Designing a nanobody against the VapC toxin: side chains on a mixed helical surface

The target was the tRNA(fMet)-specific endonuclease VapC from an unclassified member of the Acidobacteriota, an enzyme of the toxin-antitoxin type that cuts RNA. The binder was a nanobody, a single antibody domain that reaches its target mainly through three loops, CDR1, CDR2 and CDR3. Residues are numbered sequentially along each chain.

Target sequence: MSRALVLDTNVLVSAALKPESDLARIVEKVLLRQAPLYVCPSIVAEYREVLNRPKFRPKGLPPAWLPRLLQVAFHEPEPAPWPLEGLDPDDLVFLGLAKATGAVLVTGNLGHFPEAIREGVVVYTPGEYLKISA

Starting nanobody sequence: QVQLVESGGGLVQAGGSLRLSCTASGYILRIGASAWYRQAPGKERELVAAIGRDGDTSYADSVKGRFTISRDNTKNTVSLQMDSLKPEDTAVYYCNALYVRFGNSGLYEFWGQGTQVTVSS

The two are predicted to dock like this:
């Protein structure tokens, strides 16, 4: 069983668009229950909103696996508000959920989660996550 | 369209062995991540074994050490070797596959129709 994780929304977008990517491999692990995925209501809402944007429809989004991903995920209550400010307030909920669950946060863009605001949450790129899961 | 076909089920005595196979047909370049699920009467479908596209395997605690999942990419086949079978392994077994369709950018999920395994005491 791989380390439990919280996924930045852009990981799901990239997994849907790039099936040979590390991001797609992570989604496969979650769908096969090889890695526990945590979500909360605001993150679920963000996944659905982003993956349904009109700009993605010509590319075949939303992916057919999104409902199944949400079915296998562990649904948690909204985490406590994050005590530090980041570059984008909408990103702070991912840190809050990862802290509350003890999961790692996986993102394709570490700049969204500067080290100064992580407060002990482990943040990995998809490639780093896959190395610790091998 | 891709179809997954299970085979190898049947009736076996407790302590015996069976090998299930799941073969992909249709327009598929390769099977990616794959799994076997089972469903006993009156129970929910449960994950039994999984193999990732990079070959990493995982098993339910109830079958660990007795079942082995494997994949043959040249035949587009995923197999489940089931040894030391017990009556509680009696169920319909379903294969599940995720794959990359040639010329497309998405992940696709498919299920087989199921094969019955019955273990008599």
């Amino acid at each position: 069983m791989s380390r439990a994780l919280v996924l930045d929304t852009n990981v799901l977008v990239s997994a849907a668009l790039k099936p040979e990517s590390d991001l797609a491999r992570i989604v496969e692990k979650v769908l096969l229950r090889q890695a526990p995925l945590y979500v909360c209501p605001s993150i679920v809402a963000e996944y659905r909103e982003v993956l349904n944007r009109p700009k993605f429809r010509p590319k075949g989004l939303p992916p057919a696996w999104l409902p199944r991903l949400l079915q296998v995920a562990f649904h948690e209550p909204e985490p406590a508000p994050w005590p530090l400010e980041g570059l984008d307030p909408d990103d702070l909920v991912f840190l809050g959920l990862a802290k509350a669950t003890g999961a790692v946060l996986v993102t394709g863009n570490l700049g969204h989660f500067p080290e100064a605001i992580r407060e002990g949450v482990v943040v990995y790129t998809p490639g780093e996550y896959l190395k610790i899961s091998a | 369209q891709v179809q997954l076909v299970e085979s190898g089920g049947g009736l076996v005595q407790a302590g015996g062995s069976l090998r299930l196979s799941c073969t992909a047909s249709g327009y598929i370049l390769r099977i990616g991540a794959s799994a076997w699920y089972r469903q006993a009467p009156g129970k929910e479908r449960e994950l039994v074994a999984a193999i990732g596209r990079d070959g990493d395997t995982s098993y339910a605690d109830s079958v660990k050490g007795r079942f082995t999942i494997s994949r043959d990419n040249t035949k587009n086949t995923v197999s489940l070797q089931m040894d030391s079978l017990k009556p509680e392994d009696t169920a319909v077994y379903y294969c599940n596959a995720l794959y990359v369709r040639f010329g497309n950018s998405g992940l696709y999920e498919f299920w087989g129709q199921g094969t019955q395994v019955t273990v008599s005491s």

The site posed a mixed chemical problem. Its helices offered greasy side chains (A16, A24, V27, L31, L32, W65) closely interleaved with charged ones (R25, E28, K29, R68), while nearby loops added P19, E20, R33 and Q34. A binder therefore had to cover grease with grease and meet each charge with its opposite, within a few residues of one another.

The starting nanobody divided that work among its loops. In CDR1, R30 formed a salt bridge with target E20, and A33 sat against L32. In CDR2, A50 also covered L32, R53 formed salt bridges with E20 and E28, D54 paired with R25, D56 paired with K29, and S58 hydrogen-bonded to Q34. In CDR3, L98 lay over E28, L31 and L32, V100 met P19, L107 met E28 and W65, and E109 formed a salt bridge with R68. From the framework, L47 rested on R33.

All the structures here, and all the changes in binding, are a computer model's predictions; none was measured in an experiment. Each variant was made from the best design so far, called the parent, and compared with it.

The first variant carried S34M in CDR1 with L98E and E109D in CDR3. Predicted binding was weaker, so the parent was kept. In the parent, S34 had no steady contact with the target, L98 covered E28, L31 and L32, and E109 held R68. The model found no placement of the variant it could trust, so there were no new contacts to compare. A likely contributor was L98E, which put a negative charge among leucines and beside the negative E28.

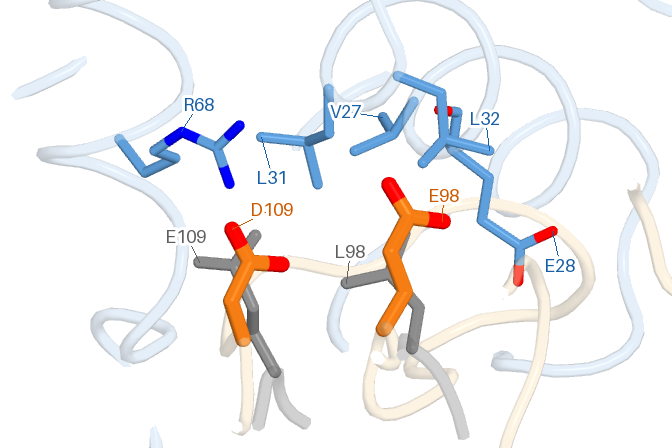
L98E and E109D, laid onto the earlier design's pose, with the old side chains in gray, the new ones in orange and target residues V27, E28, L31, L32 and R68 in blue. Dashes in these pictures mark polar contacts in a single prediction; only those that persist from model to model count as bonds in the text.

Next came I51T and D56E in CDR2 with L107I in CDR3. The combination was predicted to be harmful, and the parent stayed. I51 had touched L32 and Q34 only lightly; D56 had paired with K29 and, through its own backbone, hydrogen-bonded to Q34; L107 had lain against E28 and W65. Again the model offered no reliable pose. Because glutamate keeps the negative charge of aspartate and isoleucine is as greasy as leucine, charge and polarity at those two positions do not account for the loss.

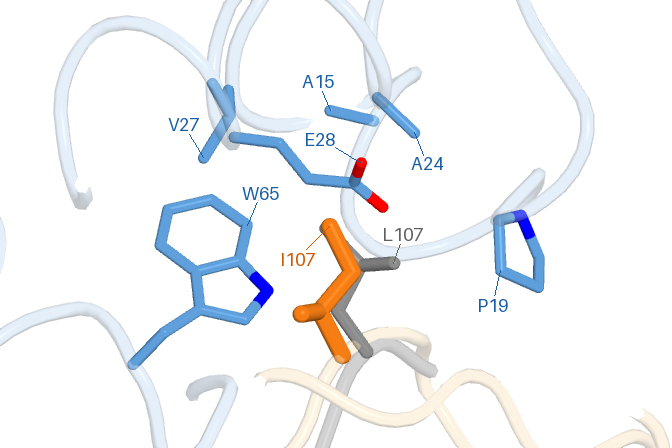
L107I, with target residues A15, P19, A24, V27, E28 and W65.

The third variant paired R53W in CDR2 with G106F in CDR3. Predicted affinity fell, and the parent was retained. R53 had been the busiest residue in CDR2: its side chain formed salt bridges with E20 and E28 and hydrogen-bonded to the backbone of P19, although it also lay close to the like-charged R25. G106 had made only slight contact with A16 and P19. The variant's pose was too uncertain to read. Tryptophan is uncharged and could not have replaced the salt bridges, which probably mattered, though G106F changed at the same time.

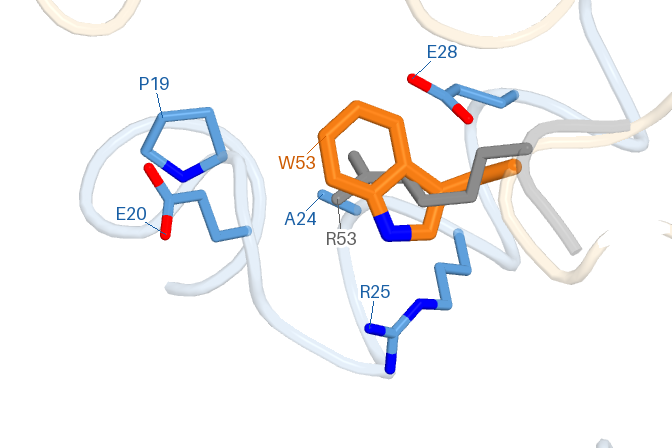
R53W, with target residues P19, E20, A24, R25 and E28.

A35L in CDR1 and S105E in CDR3 were then tried together. This brought a predicted loss, and the parent did not change. Both positions were at the edge of the contact: A35 grazed L32, and S105 grazed A16 and K59. No trustworthy pose emerged for the variant. A negative charge near the positive K59 might have been expected to help, so the old contacts do not explain the result.

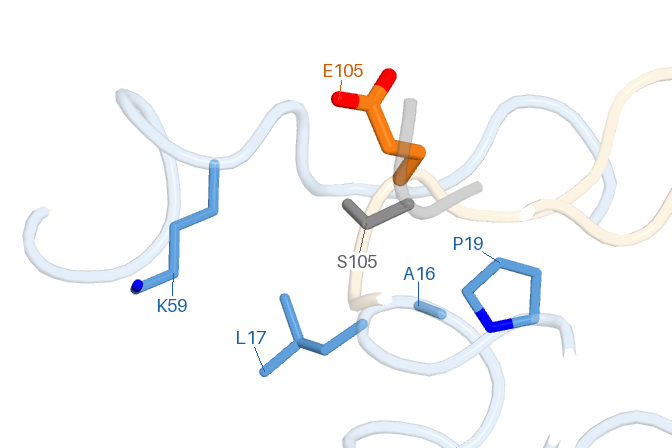
S105E, laid onto the earlier design's pose, with target residues A16, L17, P19 and K59.

The following variant changed two neighbors in CDR2, R53G and D54N. It too was predicted to bind more weakly, and the parent stood. R53 had served E20 and E28, while D54 had paired with R25. The model could not place the variant with confidence. Both swaps removed a charge that had an opposite partner on the target, and this is the probable reason for the loss, though the two effects cannot be separated.

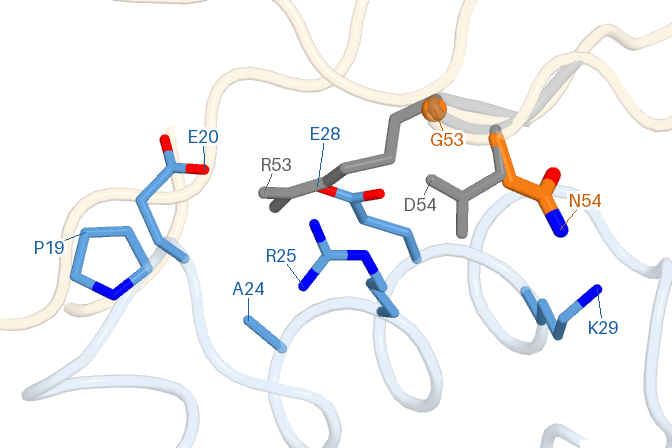
R53G and D54N, laid onto the earlier design's pose, with target residues P19, E20, A24, R25, E28 and K29.

Another variant combined D54G and S58M in CDR2 with L107F in CDR3. The set was predicted to be harmful, leaving the parent in place. It touched three working residues: D54 with its salt bridge to R25, S58 with its hydrogen bond to Q34, and L107 against E28 and W65. No dependable pose was available afterward. Glycine has no side chain with which to answer R25, which may be part of the cause.

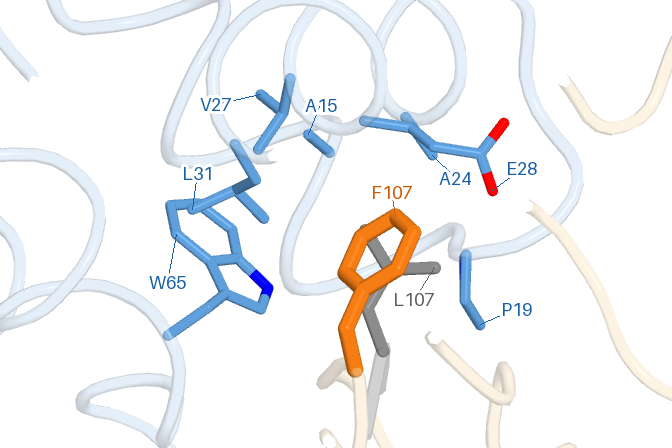
L107F, with target residues A15, P19, A24, V27, E28, L31 and W65.

G52S and S58N in CDR2 were next joined by L98V in CDR3. Predicted binding was weaker, and nothing was carried forward. G52 had made only light contact with Q34, S58 had hydrogen-bonded to the same residue, and L98 had covered E28, L31 and L32. The new pose was again unreliable. Valine is smaller than leucine and would probably have covered less of that greasy patch, but the three swaps were not tested apart.

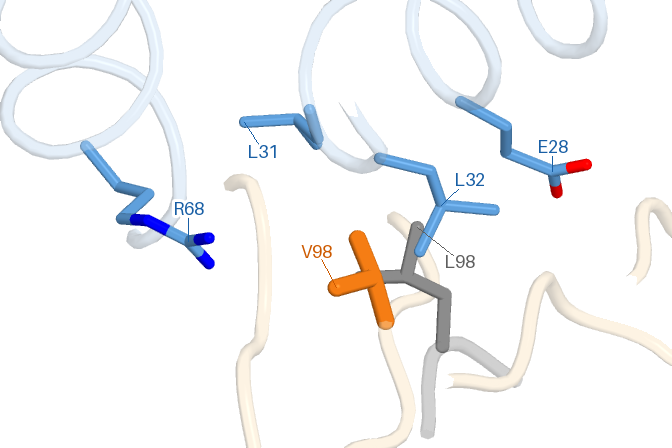
L98V, laid onto the earlier design's pose, with target residues E28, L31, L32 and R68.

The next variant held D54E in CDR2 with N96W and S105T in CDR3. Taken together, the swaps were predicted to be harmless: affinity came out about the same, and the parent was kept. This time the pose could be read. E54 kept the salt bridge with R25, as its unchanged charge would suggest. W96 lay against L31 and L32, where N96 had only brushed L32, and T105 made light contact with A16, L17, K18 and P19. Elsewhere, R30 gained packing on E20 and Y37 on R68, but L107 lost its packing on W65. Gains and losses seem to have roughly balanced.

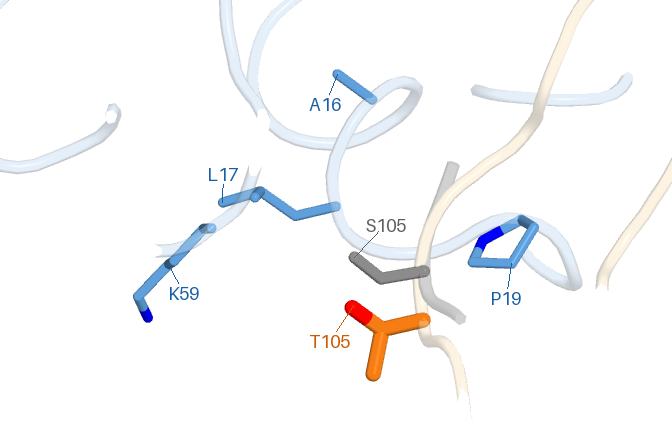
S105T, with target residues A16, L17, P19 and K59.

Then came S34G in CDR1 with L98W and S105G in CDR3. Predicted binding was far stronger, and all three swaps were carried forward into a new parent. G34 now lightly touched L32. W98 reached over L31, W65 and R68, giving up the packing on E28 and L32 that L98 had made. G105 brushed A16, K59, G60, P63 and W65. R53, itself unchanged, gained packing on E28 and a hydrogen bond to it from its own backbone. A large aromatic side chain suits a patch containing both leucine and tryptophan, so L98W may have contributed much of the gain, but this variant could not isolate it.

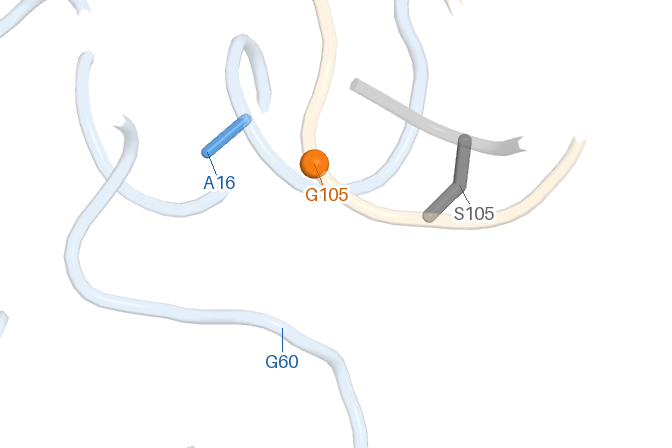
S105G, with the old binder laid onto the new pose, and target residues A16 and G60.

From that new parent, A50P and I51V in CDR2 were combined with L107F in CDR3. The predicted loss was large, and the parent was unchanged. A50 had sat against L32, I51 had touched it lightly, and L107 had packed on W65. The model gave no pose firm enough to show what replaced them. Proline restricts the backbone, which may have disturbed CDR2, though L107F could have been at fault as well.

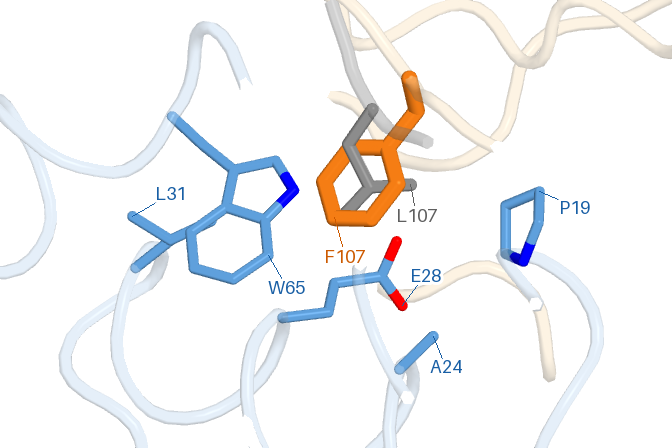
L107F, with target residues P19, A24, E28, L31 and W65.

D56Q in CDR2 and G105K in CDR3 followed. Predicted affinity fell sharply, and neither swap was kept. D56 had formed the salt bridge with K29 and the backbone hydrogen bond to Q34, while G105 had made light contact with A16, K59, G60, P63 and W65. The new arrangement could not be modelled with confidence. Glutamine is close to glutamate in size but uncharged, so it could not have kept the salt bridge with K29, a plausible part of the loss.

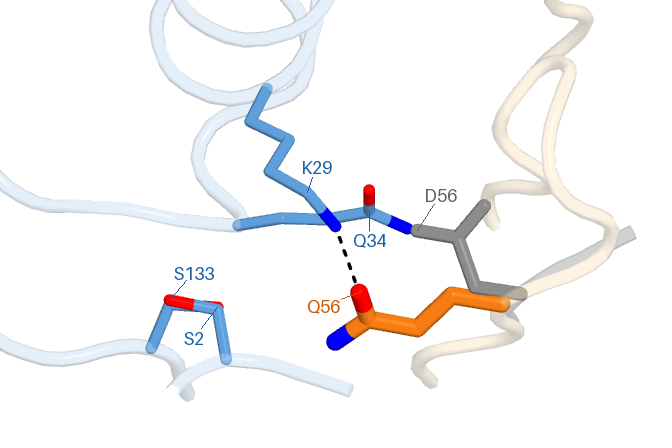
D56Q, with target residues S2, K29, Q34 and S133.

A variant confined to CDR3 carried V100S, G105L and G106K. It was predicted to be very harmful, and the parent remained. V100 had packed on P19, and the two glycines had made only slight contacts, G105 with A16 and its neighbors and G106 with A16 and P19. No clear pose was left to compare. Serine is smaller and more polar than valine, so it was probably a poorer match for P19; how much each swap cost is unknown.

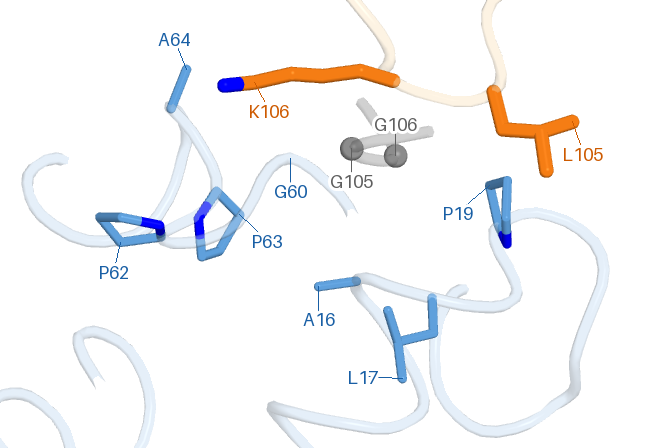
G105L and G106K, laid onto the earlier design's pose, with target residues A16, L17, P19, G60, P62, P63 and A64.

D56S in CDR2 was then tried with W98I and L107Y in CDR3. Predicted binding became far weaker, so the parent was kept. The swaps fell on the partner of K29, on the tryptophan over L31, W65 and R68, and on the leucine against W65. The variant had no pose the model could support. Isoleucine is smaller than tryptophan and not aromatic, so it likely could not cover the same patch, but all three positions had been in use.

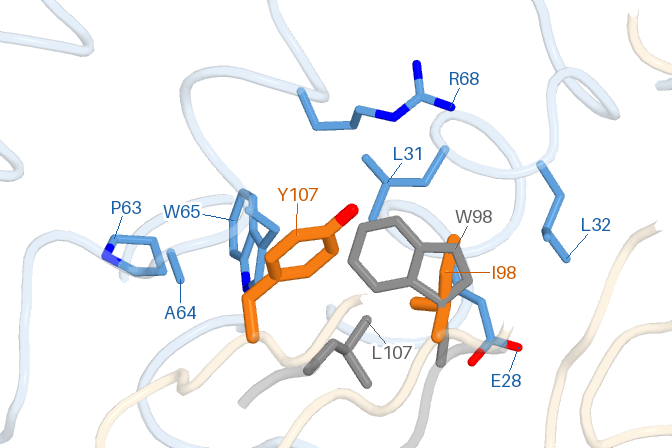
L107Y and W98I, laid onto the earlier design's pose, with target residues E28, L31, L32, P63, A64, W65 and R68.

The next set was G34L in CDR1 with A50S and G52Y in CDR2. A large predicted loss followed, and the parent was retained. All three residues had been close to L32: A50 packed on it, G34 touched it lightly, and G52 lightly met E28, L32 and Q34. The variant's pose was not reliable. G34L and G52Y both added bulk where glycine had sat close to the target, and crowding is a reasonable suspicion.

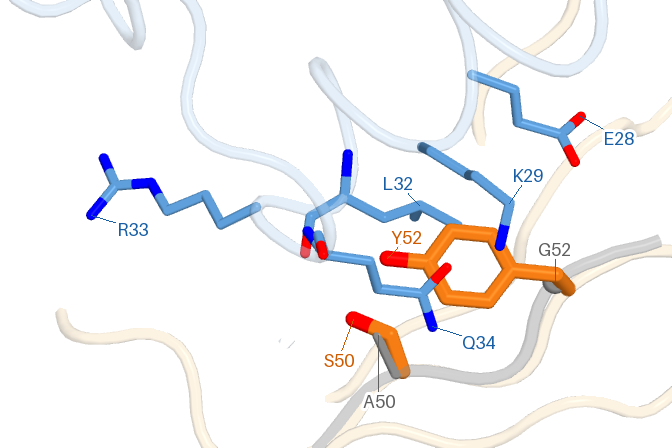
G52Y and A50S, laid onto the earlier design's pose, with target residues E28, K29, L32, R33 and Q34.

G52S in CDR2 was tried once more, this time with F102I in CDR3. Predicted binding was stronger, and both swaps joined the parent. The contacts hardly moved: S52 touched E28, L32 and Q34 as lightly as G52 had, and residue 102 had no steady contact with the target before or after. The contacts therefore do not explain the gain, and the credit cannot be divided between the swaps.

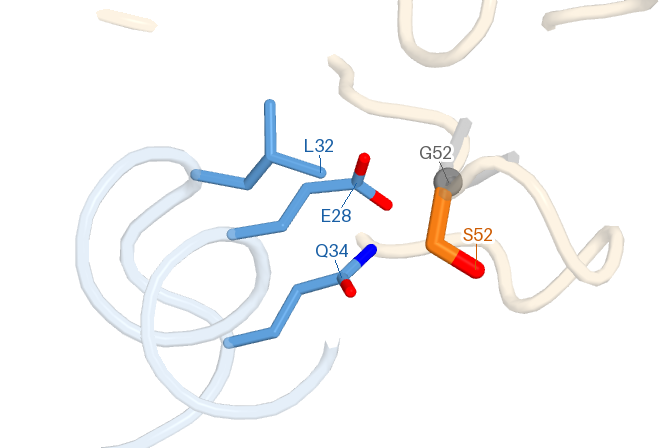
G52S, with target residues E28, L32 and Q34.

From this parent, T57S in CDR2 was combined with W98V and G105L in CDR3. Predicted affinity dropped severely, and the parent stayed. S57 still touched Q34 lightly. V98 made only slight contact with E28, L31 and L32, where W98 had covered L31, W65 and R68. L105, by contrast, packed on A15, A16, G60, L61 and P63, and formed a backbone-to-backbone hydrogen bond with A64. The whole pose shifted: L47 gained L32, and V100 gained A24 and V27, but A33 lost E28, Y37 lost its hydrogen bond to R68, and R53 lost its side-chain hydrogen bond to the backbone of P19. The new greasy contacts evidently did not make up for what was lost, perhaps because valine is too small to stand in for tryptophan.

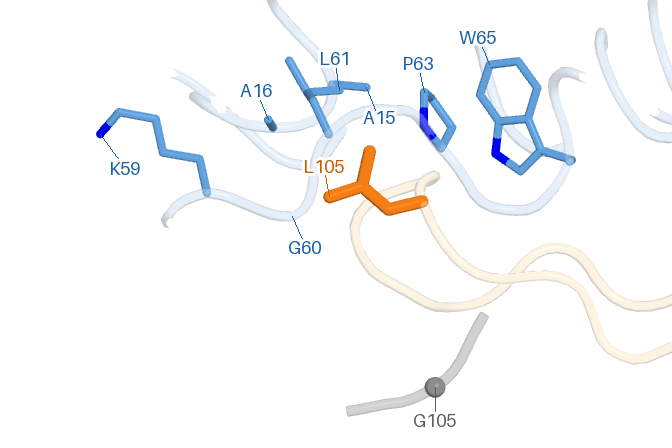
G105L, with the old binder laid onto the new pose, and target residues A15, A16, K59, G60, L61, P63 and W65.

G34S in CDR1 and W98L in CDR3 were tried together next. The result was a plain predicted loss, and the parent was kept. S34 touched L32 as lightly as G34 had. L98 packed on E28 and L31 but no longer on W65 or R68, and R53 lost its backbone hydrogen bond to E28. The smaller, non-aromatic leucine probably covered less of the patch, although G34S changed alongside it.

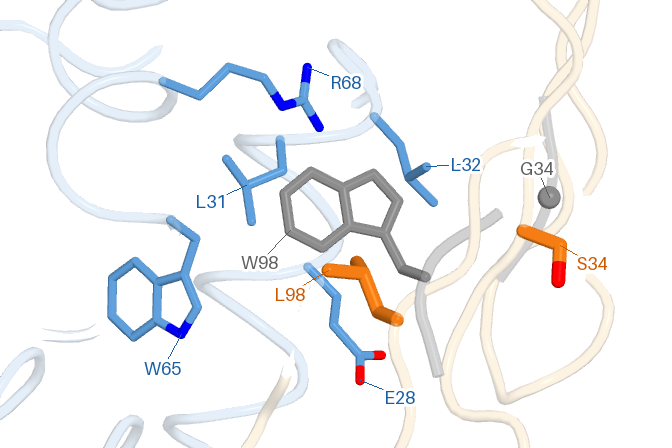
W98L and G34S, with target residues E28, L31, L32, W65 and R68.

The best design overall was the parent that came from G52S and F102I. It differed from the starting nanobody by S34G, G52S, L98W, F102I and S105G, and its predicted binding was far stronger than the start's. The model was moderately confident in its interface.

Final nanobody sequence: QVQLVESGGGLVQAGGSLRLSCTASGYILRIGAGAWYRQAPGKERELVAAISRDGDTSYADSVKGRFTISRDNTKNTVSLQMDSLKPEDTAVYYCNAWYVRIGNGGLYEFWGQGTQVTVSS

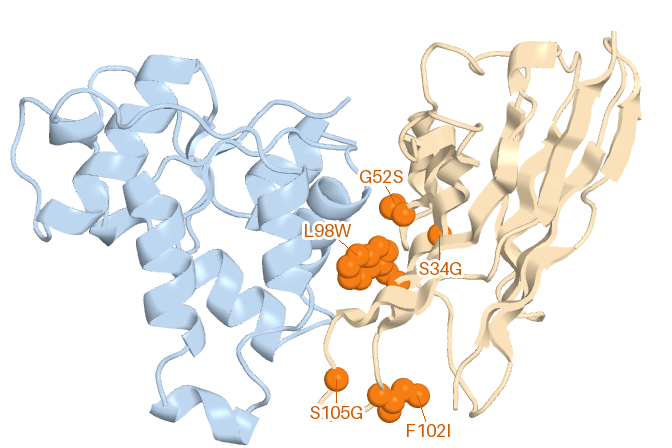
The whole final complex, with the target in pale blue, the binder in pale orange and the side chains that differ from the start as orange spheres.

What, then, does this target want from a binder? At position 98 the predictions favored a large aromatic side chain over L31, W65 and R68. Every variant with glutamate, valine, isoleucine or leucine there fared worse than its parent, though always with other swaps present. At 107 they favored leucine, since isoleucine, phenylalanine and tyrosine all appeared in losing sets.

CDR2 needed charges that answer the target's own: a positive one at 53 for E20 and E28, and negative ones at 54 for R25 and at 56 for K29. Glutamate seemed tolerable at 54, but at 56 it came in a losing set, so aspartate is the safer choice there. E109, facing R68, is also best left alone, although its only test came with two other swaps.

Near L32 the predictions favored small residues: glycine at 34, alanine at 50, and glycine or serine at 52. Position 105 also seemed to want a small side chain, since glycine belonged to the strongest gain and threonine to a neutral set, while glutamate, lysine and leucine all came with losses. S58, which hydrogen-bonds to Q34, and V100, which covers P19, are likewise best kept. What to avoid is uncharged residues in place of the paired charges, bulk in the tight spots near L32, and the assumption that more greasy contact must mean stronger binding, since G105L added plenty of it in a variant predicted to be far worse.